# A minibinder against the ribonuclease VapC

The target, ribonuclease VapC from Pseudomonadota: MIAVDTNILVRCLTLDDPAHVPAAKALLAHGDGVFVAKTVLLELEWVLRAAYKLSQPTIQSALEKLLGLPNLSVENPNHVAQALDGYSRGLDFADALHLAASPADEGLFSFDARFVSVAAAAGHLVRLAGSVPAAPGA

The starting design, an 82-residue minibinder: SPPTRAERIVAELRELLARLRARGASPEAVAAVERLIRLLEEKGDDASFIEIVRASDAARNPPPGLTEEEKEELDRIAFYIP

Backbone model:
């Protein structure tokens, strides 16, 4: 099993560097399997959004189709599946992946009230940080 | 000589298109599949994964009247033909 970095995936998805495309496609087609780390998927979403200006639904679909390839394995596939579900429900992909990787017992803390609200609507606990009330009557 | 991967995909998409027309699928569904066929006819194996995703999603994301089975078939044809 080989592993590939973000740039290998970007070349396969976009074909925008003809000199590197044949090598990248050959690696992605590796017969003994291709491993993709969660940090690579995180970077890939960012690159497609920030550099290629793709919309969230297009990125969602591209990630799902990519991960459906039979020779491709992803780190912690249950975390990635939950993150893609959260992404489809309006979470930033980074937030969805952080949430999926977090212990469930005390929850994930964030200053981002939108993240708290969207996560709750998706059935996940995220706690709002930075609201420490003054001690009553002390 | 054997057909290219893009030619095999186009042949399968034309069979799907014929079935969509025969059942009276919406003009939007028919046009979306026709646009995907045109992309592959024009670019062949040079059509990028992202270009195919965009064209395929146009057939799925507006509610153009594809059944769930037809959406699964479209994905199999567009992404998973060897």
């Amino acid at each position: 099993m080989i592993a590939v970095d973000t740039n290998i995936l970007v070349r396969c998805l976009t074909l925008d560097d003809p000199a590197h495309v044949p090598a990248a496609k050959a690696l992605l087609a590796h017969g003994d399997g291709v491993f993709v780390a969660k940090t690579v998927l995180l970077e890939l979403e960012w690159v497609l959004r920030a550099a290629y200006k793709l919309s969230q639904p297009t990125i969602q679909s591209a990630l799902e189709k990519l991960l459906g390839l039979p020779n491709l394995s992803v780190e912690n596939p249950n975390h990635v599946a939950q993150a893609l579900d959260g992404y489809s429900r309006g979470l930033d992909f980074a937030d969805a992946l952080h949430l999926a990787a977090s212990p469930a017992d005390e929850g994930l803390f964030s200053f981002d009230a939108r993240f708290v609200s969207v996560a709750a609507a998706a059935g996940h606990l995220v706690r709002l940080a930075g609201s420490v009330p003054a001690a009553p009557g002390a | 000589s054997p057909p290219t991967r893009a030619e095999r995909i186009v042949a399968e998409l034309r069979e799907l298109l014929a079935r969509l027309r025969a059942r009276g699928a919406s003009p939007e569904a028919v046009a979306a599949v026709e646009r995907l066929i045109r992309l592959l006819e024009e670019k062949g194996d040079d059509a990028s994964f992202i270009e195919i995703v965009r064209a395929s999603d146009a057939a799925r994301n507006p509610p153009p009247g594809l059944t769930e089975e037809e959406k699964e078939e479209l994905d199999r044809i567009a992404f998973y033909i060897p």

## The site

The site joins two stretches of the target, one around Leu13 and another running from Leu54 to Leu69. Binder Phe49 and Ile50, in helix 3, form backbone hydrogen bonds with target Leu13, and the same helix continues past target Ser61 and Ala62. From helix 4, binder Asp75, Phe79 and Tyr80 gather around target Lys65.

All structures and outcomes here are predictions from a model, and none has been checked by experiment. Each step mutates the running best and is compared with it.

## Helix 3 and the loop before it

Step 1 makes A47M and F49L, and computed binding goes down sharply. Binder Ala47 only grazes target Leu15, whereas Phe49 nestles among target Leu13, Ala62, Lys65 and Leu66. Leucine may fill that space less well than a flat ring, but the variant cannot be placed reliably, and the two mutations cannot be separated.

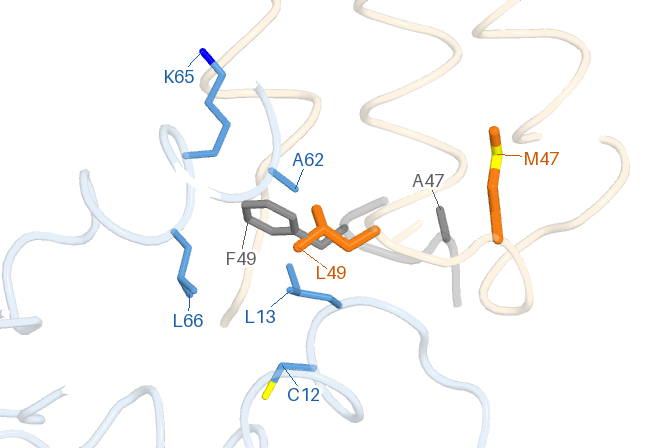
F49L and A47M near target Leu13, Ala62, Lys65 and Leu66, with old side chains gray, new ones orange and target residues blue. Only one of the repeated predictions is pictured each time, with dashes for its possible hydrogen bonds; the description keeps to bonds found in a majority of the models.

Step 2 combines A47L, S48A, F49L and D57Q, and comes out far behind in the prediction, with no dependable binding geometry. Besides the ring, it changes binder Ser48, which lies against target Thr14 and Leu15, and Asp57, which hydrogen-bonds to target Ser61. F49L is the mutation shared with step 1, which casts suspicion on it.

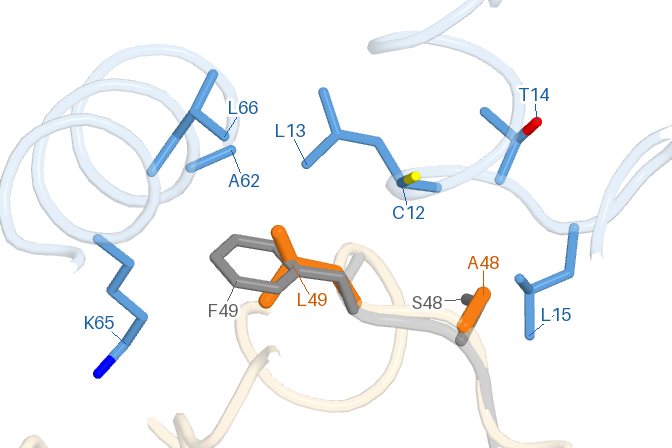
F49L and S48A beside target Leu13, Thr14, Leu15 and Lys65.

In step 3, D45S, D46S, V53E and R60I are predicted to diminish binding greatly, leaving the complex uncertain. The binder's two aspartates only skim the target, and removing its Arg60 should relieve repulsion from target Lys65. Binder Val53, however, rests on target Ser61 and Ala62, where partly burying a charged glutamate is plausibly costly.

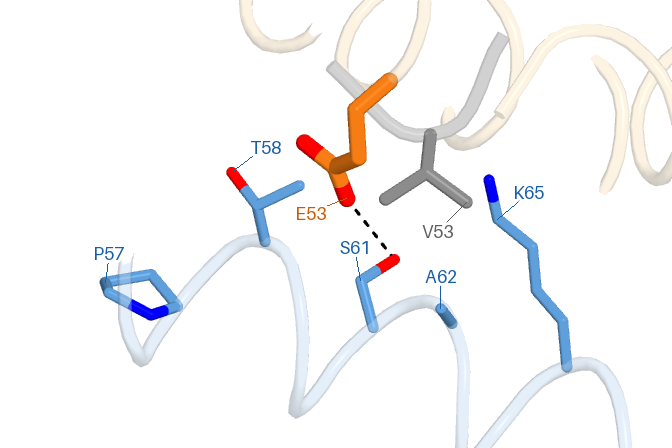
V53E facing target Thr58, Ser61 and Ala62.

Step 4 introduces R14K and D46G, and computed binding goes up. Binder position 14 has no lasting contact either way, and Gly46 brushes target Leu15 as the aspartate did. The contacts do not explain the gain, although glycine may let the loop bend more comfortably. Both mutations enter the running best.

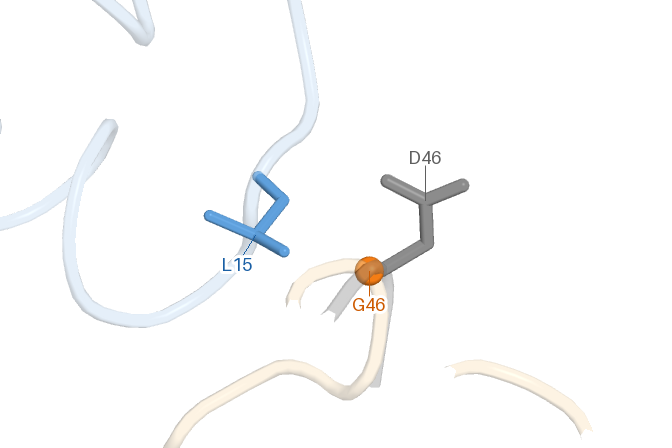
D46G next to target Leu15.

## The aromatic contacts and their surroundings

Step 5 pairs F49H with Y80F and is computed to be strongly unfavorable. No trustworthy arrangement emerges. Histidine brings a smaller, polar ring to the largely nonpolar seat of binder Phe49. Binder Tyr80 lies on target Gly68 and Leu69 and hydrogen-bonds to the backbone of Lys65, presumably through the hydroxyl that phenylalanine lacks. Either loss could matter.

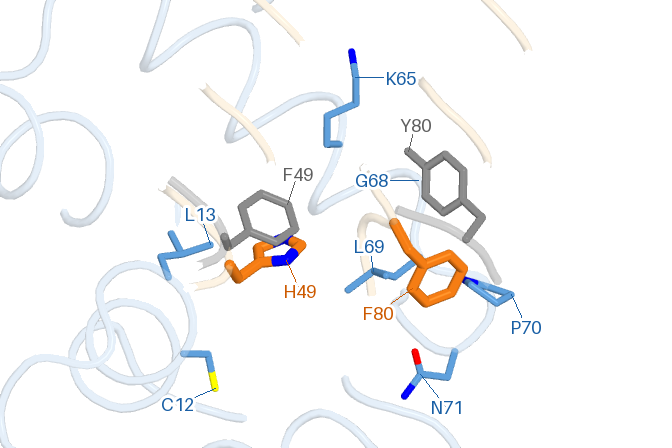
F49H and Y80F, laid onto the earlier design's pose, with target Leu13, Lys65, Gly68 and Leu69.

Step 6 makes D45E, R54I, P64G and I81D, which are predicted to boost binding greatly. Binder Arg54 only grazes target Leu54 and Thr58, but Ile54 settles against Thr58, whose methyl group suits a branched hydrocarbon. Binder position 45 still skims target Leu15 and Lys25, while 64 and 81 make no stable contact. The new packing is a likely contributor, though it is not tested alone. All four mutations are carried forward.

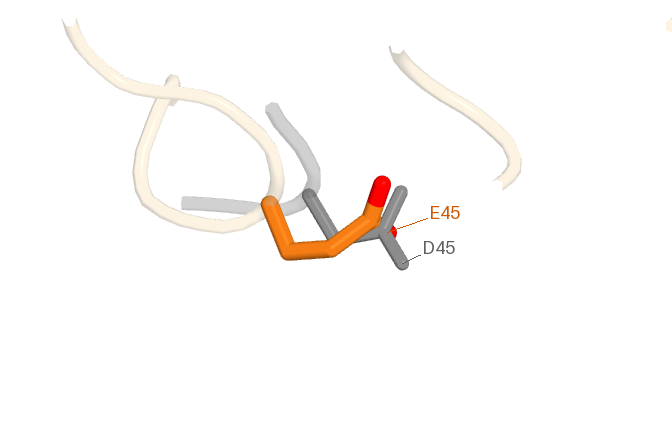
D45E, with no target residue close enough to be drawn.

In step 7, A25V and E69D leave computed binding about level. Neither binder position, in a loop and in helix 4 respectively, engages the target before or after. The running best stands.

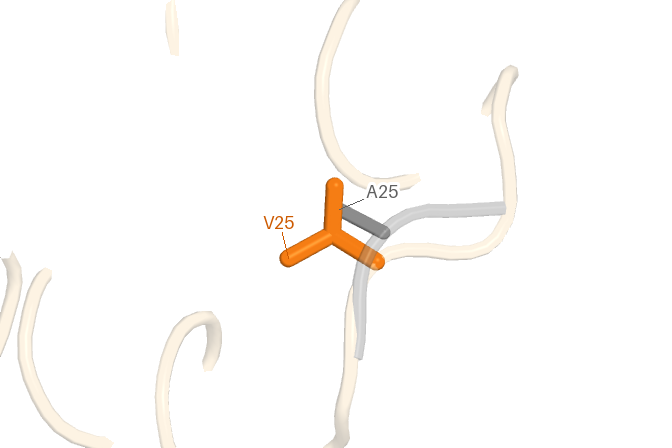
A25V, with no target residue in range.

With F49Y, V53A, D75S and Y80F, step 8 falls far behind in the prediction, and its placement is unresolved. The binder gains a hydroxyl at its nonpolar Phe49 contact and loses one at Tyr80. Alanine offers less surface to target Ser61 and Ala62, and serine cannot reproduce the salt bridge from binder Asp75 to target Lys65. Several small losses may add up.

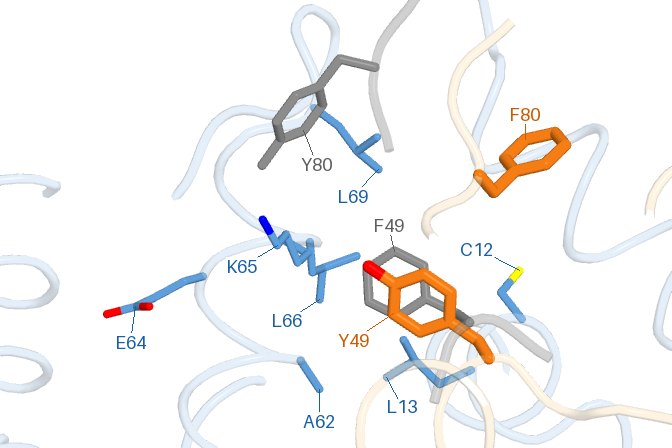
F49Y and Y80F around target Leu13, Ala62, Lys65 and Leu69.

Step 9 brings P3L, A11R, V30I and E72R, which are predicted to be tolerated, without a clear gain. None of these binder positions holds a contact with the target, which probably explains why even a charge reversal passes unnoticed. They are not kept.

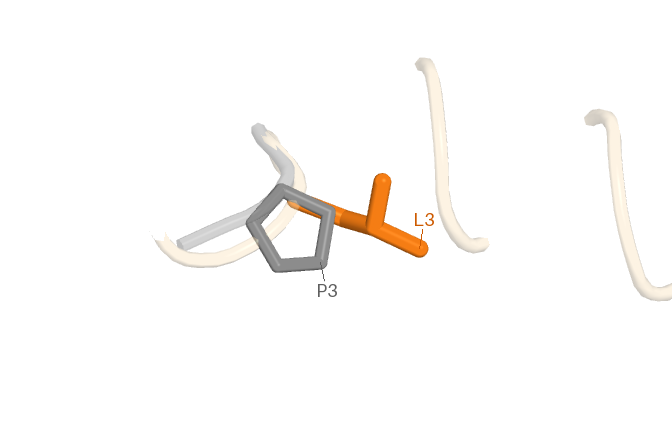
P3L, with no target residue near enough to show.

## The loop by target Leu15 and the wider scaffold

Step 10 combines A47I, S48M, F49W and F79Q, and is predicted to be severely damaging. The model finds no convincing complex. Three larger binder side chains may crowd the approach to target Leu13 and Leu15, while glutamine removes the ring of binder Phe79 from target Lys65. Smaller, more polar and larger replacements for Phe49 have now all accompanied predicted losses, suggesting a close fit to phenylalanine.

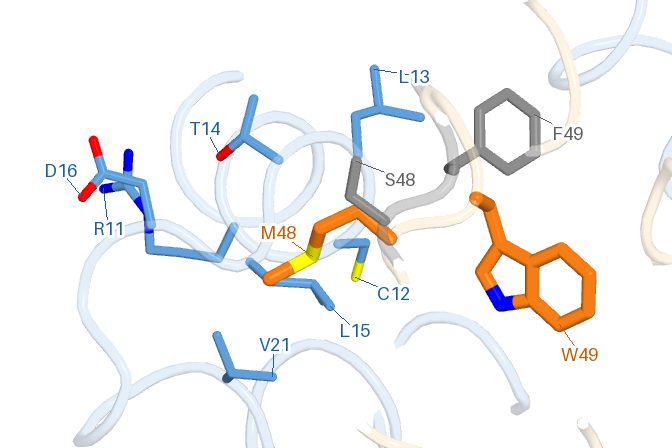
F49W and S48M, laid onto the earlier design's pose, near target Leu13, Thr14 and Leu15.

Step 11 makes A25V, V30I, E45D and D81I, with little change in computed binding. Binder Asp45 skims target Leu15 and Lys25 just as the glutamate does, and the other positions stay uninvolved. Because this undoes two mutations from step 6, it points to R54I, P64G or both as the source of that gain. The running best is retained.

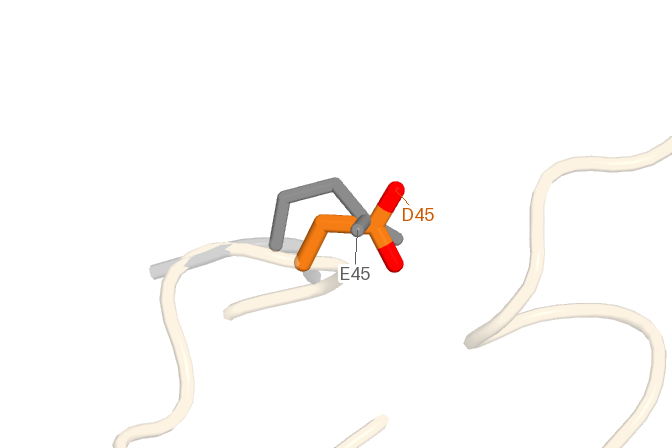
E45D, with no target residue within drawing range.

In step 12, A25V and E72R come out roughly even in the prediction and are not adopted. Neither the old nor the new binder side chains hold on to the target, consistent with steps 7 and 9.

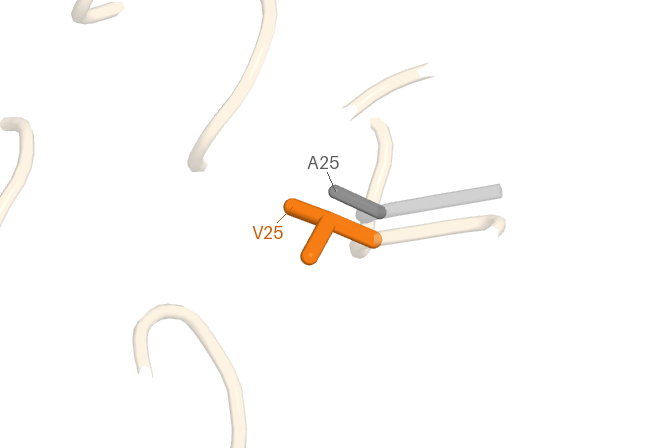
A25V, shown with no target residue nearby.

Step 13 tries L16Y and P62A, and is computed to be about neutral. The binder gains an aromatic ring in helix 1 and loses a rigid loop proline, but neither site forms a lasting target contact. The running best is unchanged.

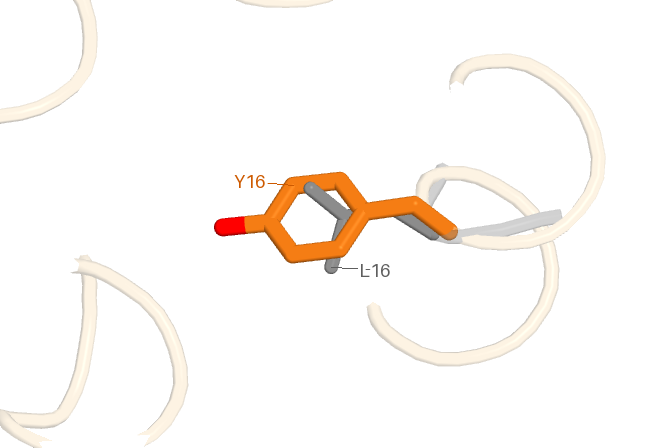
L16Y, with no target residue close enough to appear.

## Helices 3 and 4 around target Lys65

Step 14 makes I50V, V53H, F79L and Y80L, and computed binding drops steeply, with no reliable docking. Valine shortens binder Ile50, which reaches target Leu13 and Leu54, and histidine may be too bulky and polar against target Ser61 and Ala62. The leucines remove both binder rings from target Lys65, along with the tyrosine hydroxyl. No single cause can be picked out.

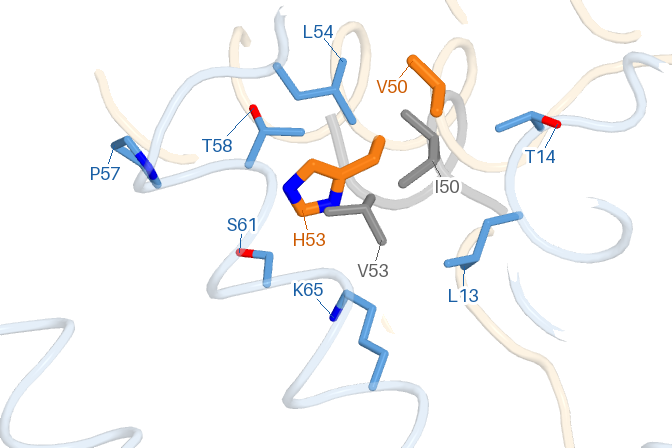
V53H and I50V near target Leu13, Leu54, Thr58 and Ser61.

Step 15 pairs S48L with D57E and is predicted to weaken binding greatly. Locally the changes look attractive: binder Leu48 still meets target Thr14 and Leu15, and Glu57 keeps the hydrogen bond to target Ser61, adding packing there and a salt bridge to Lys65. Yet binder Phe49 loses its backbone hydrogen bond to target Leu13 and its contact with Ala62. One or both larger side chains probably shift helix 3, at a cost the new contacts do not repay.

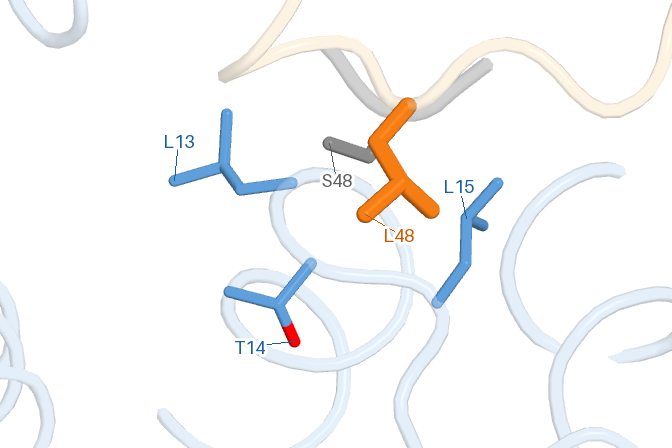
S48L against target Leu13, Thr14 and Leu15.

In step 16, S48M, D75W, F79Y and Y80Q are computed to be highly unfavorable, and the binder's position becomes uncertain. Binder Ser48 is again enlarged, and all three helix 4 partners of target Lys65 change. Lysine offers both a charged tip and a hydrocarbon stem, so losing the Asp75 charge and the Tyr80 ring could weaken both kinds of recognition.

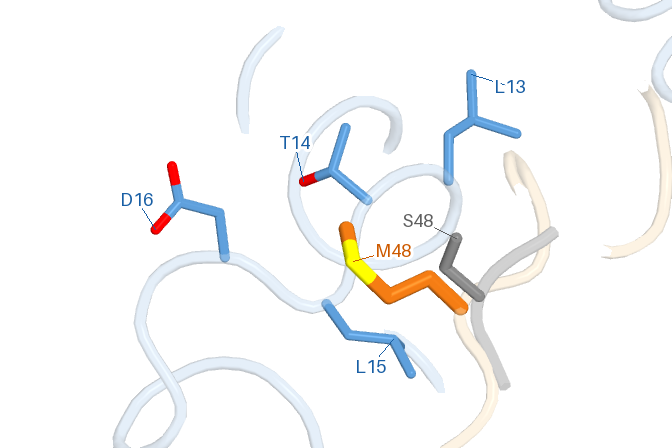
S48M, laid onto the earlier design's pose, beside target Thr14, Leu15 and Asp16.

Step 17 makes A11R and E69D, which are predicted to be tolerated but bring no evident benefit. Both binder positions remain without a stable target partner, and neither mutation is kept.

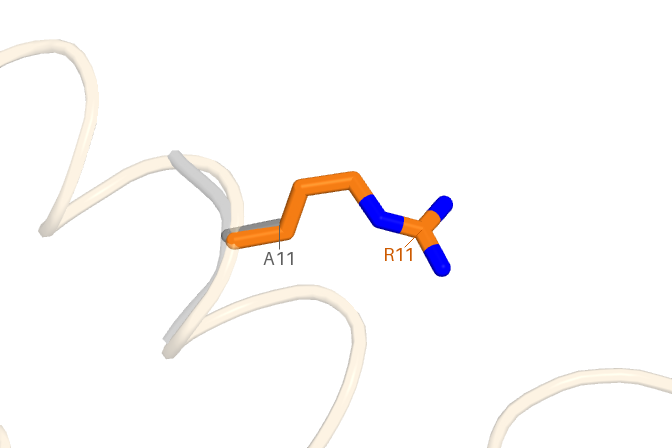
A11R, with no target residue close enough to be shown.

## What the target asks of a binder

The best design overall comes from step 6. It carries R14K, D45E, D46G, R54I, P64G and I81D, has a confidently modelled interface, and is predicted to bind far better than the start.

Its sequence: SPPTRAERIVAELKELLARLRARGASPEAVAAVERLIRLLEEKGEGASFIEIVIASDAARNPPGGLTEEEKEELDRIAFYDP

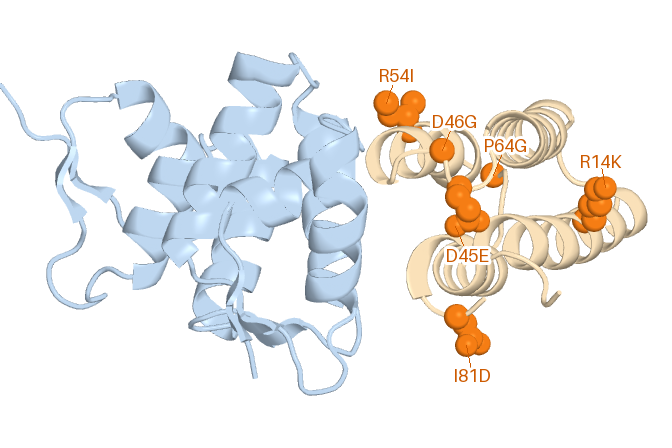
The final complex, with the target pale blue, the binder pale orange and side chains that differ from the start as orange spheres.

The predictions favor keeping binder Phe49 and Ile50 as a nonpolar anchor, with their backbone hydrogen bonds to target Leu13 intact and a small Ser48 just before them. Along helix 3, they favor compact hydrophobic side chains, Val53 against target Ser61 and Ala62 and Ile54 against target Thr58, followed by the short Asp57 bonding to target Ser61. Around target Lys65, they favor an acid at binder position 75, a ring at 79 and a tyrosine at 80 that can bond to the target's backbone.

The changes to avoid are replacing Phe49, putting charge or bulk at binder position 53, dismantling the group around target Lys65, and gaining side-chain contacts at the expense of the backbone anchor. These preferences are inferred from mutations made in combination. Away from the interface, many substitutions are predicted to be tolerated, and the two loop glycines of the best design are worth keeping, though their separate contributions are unknown.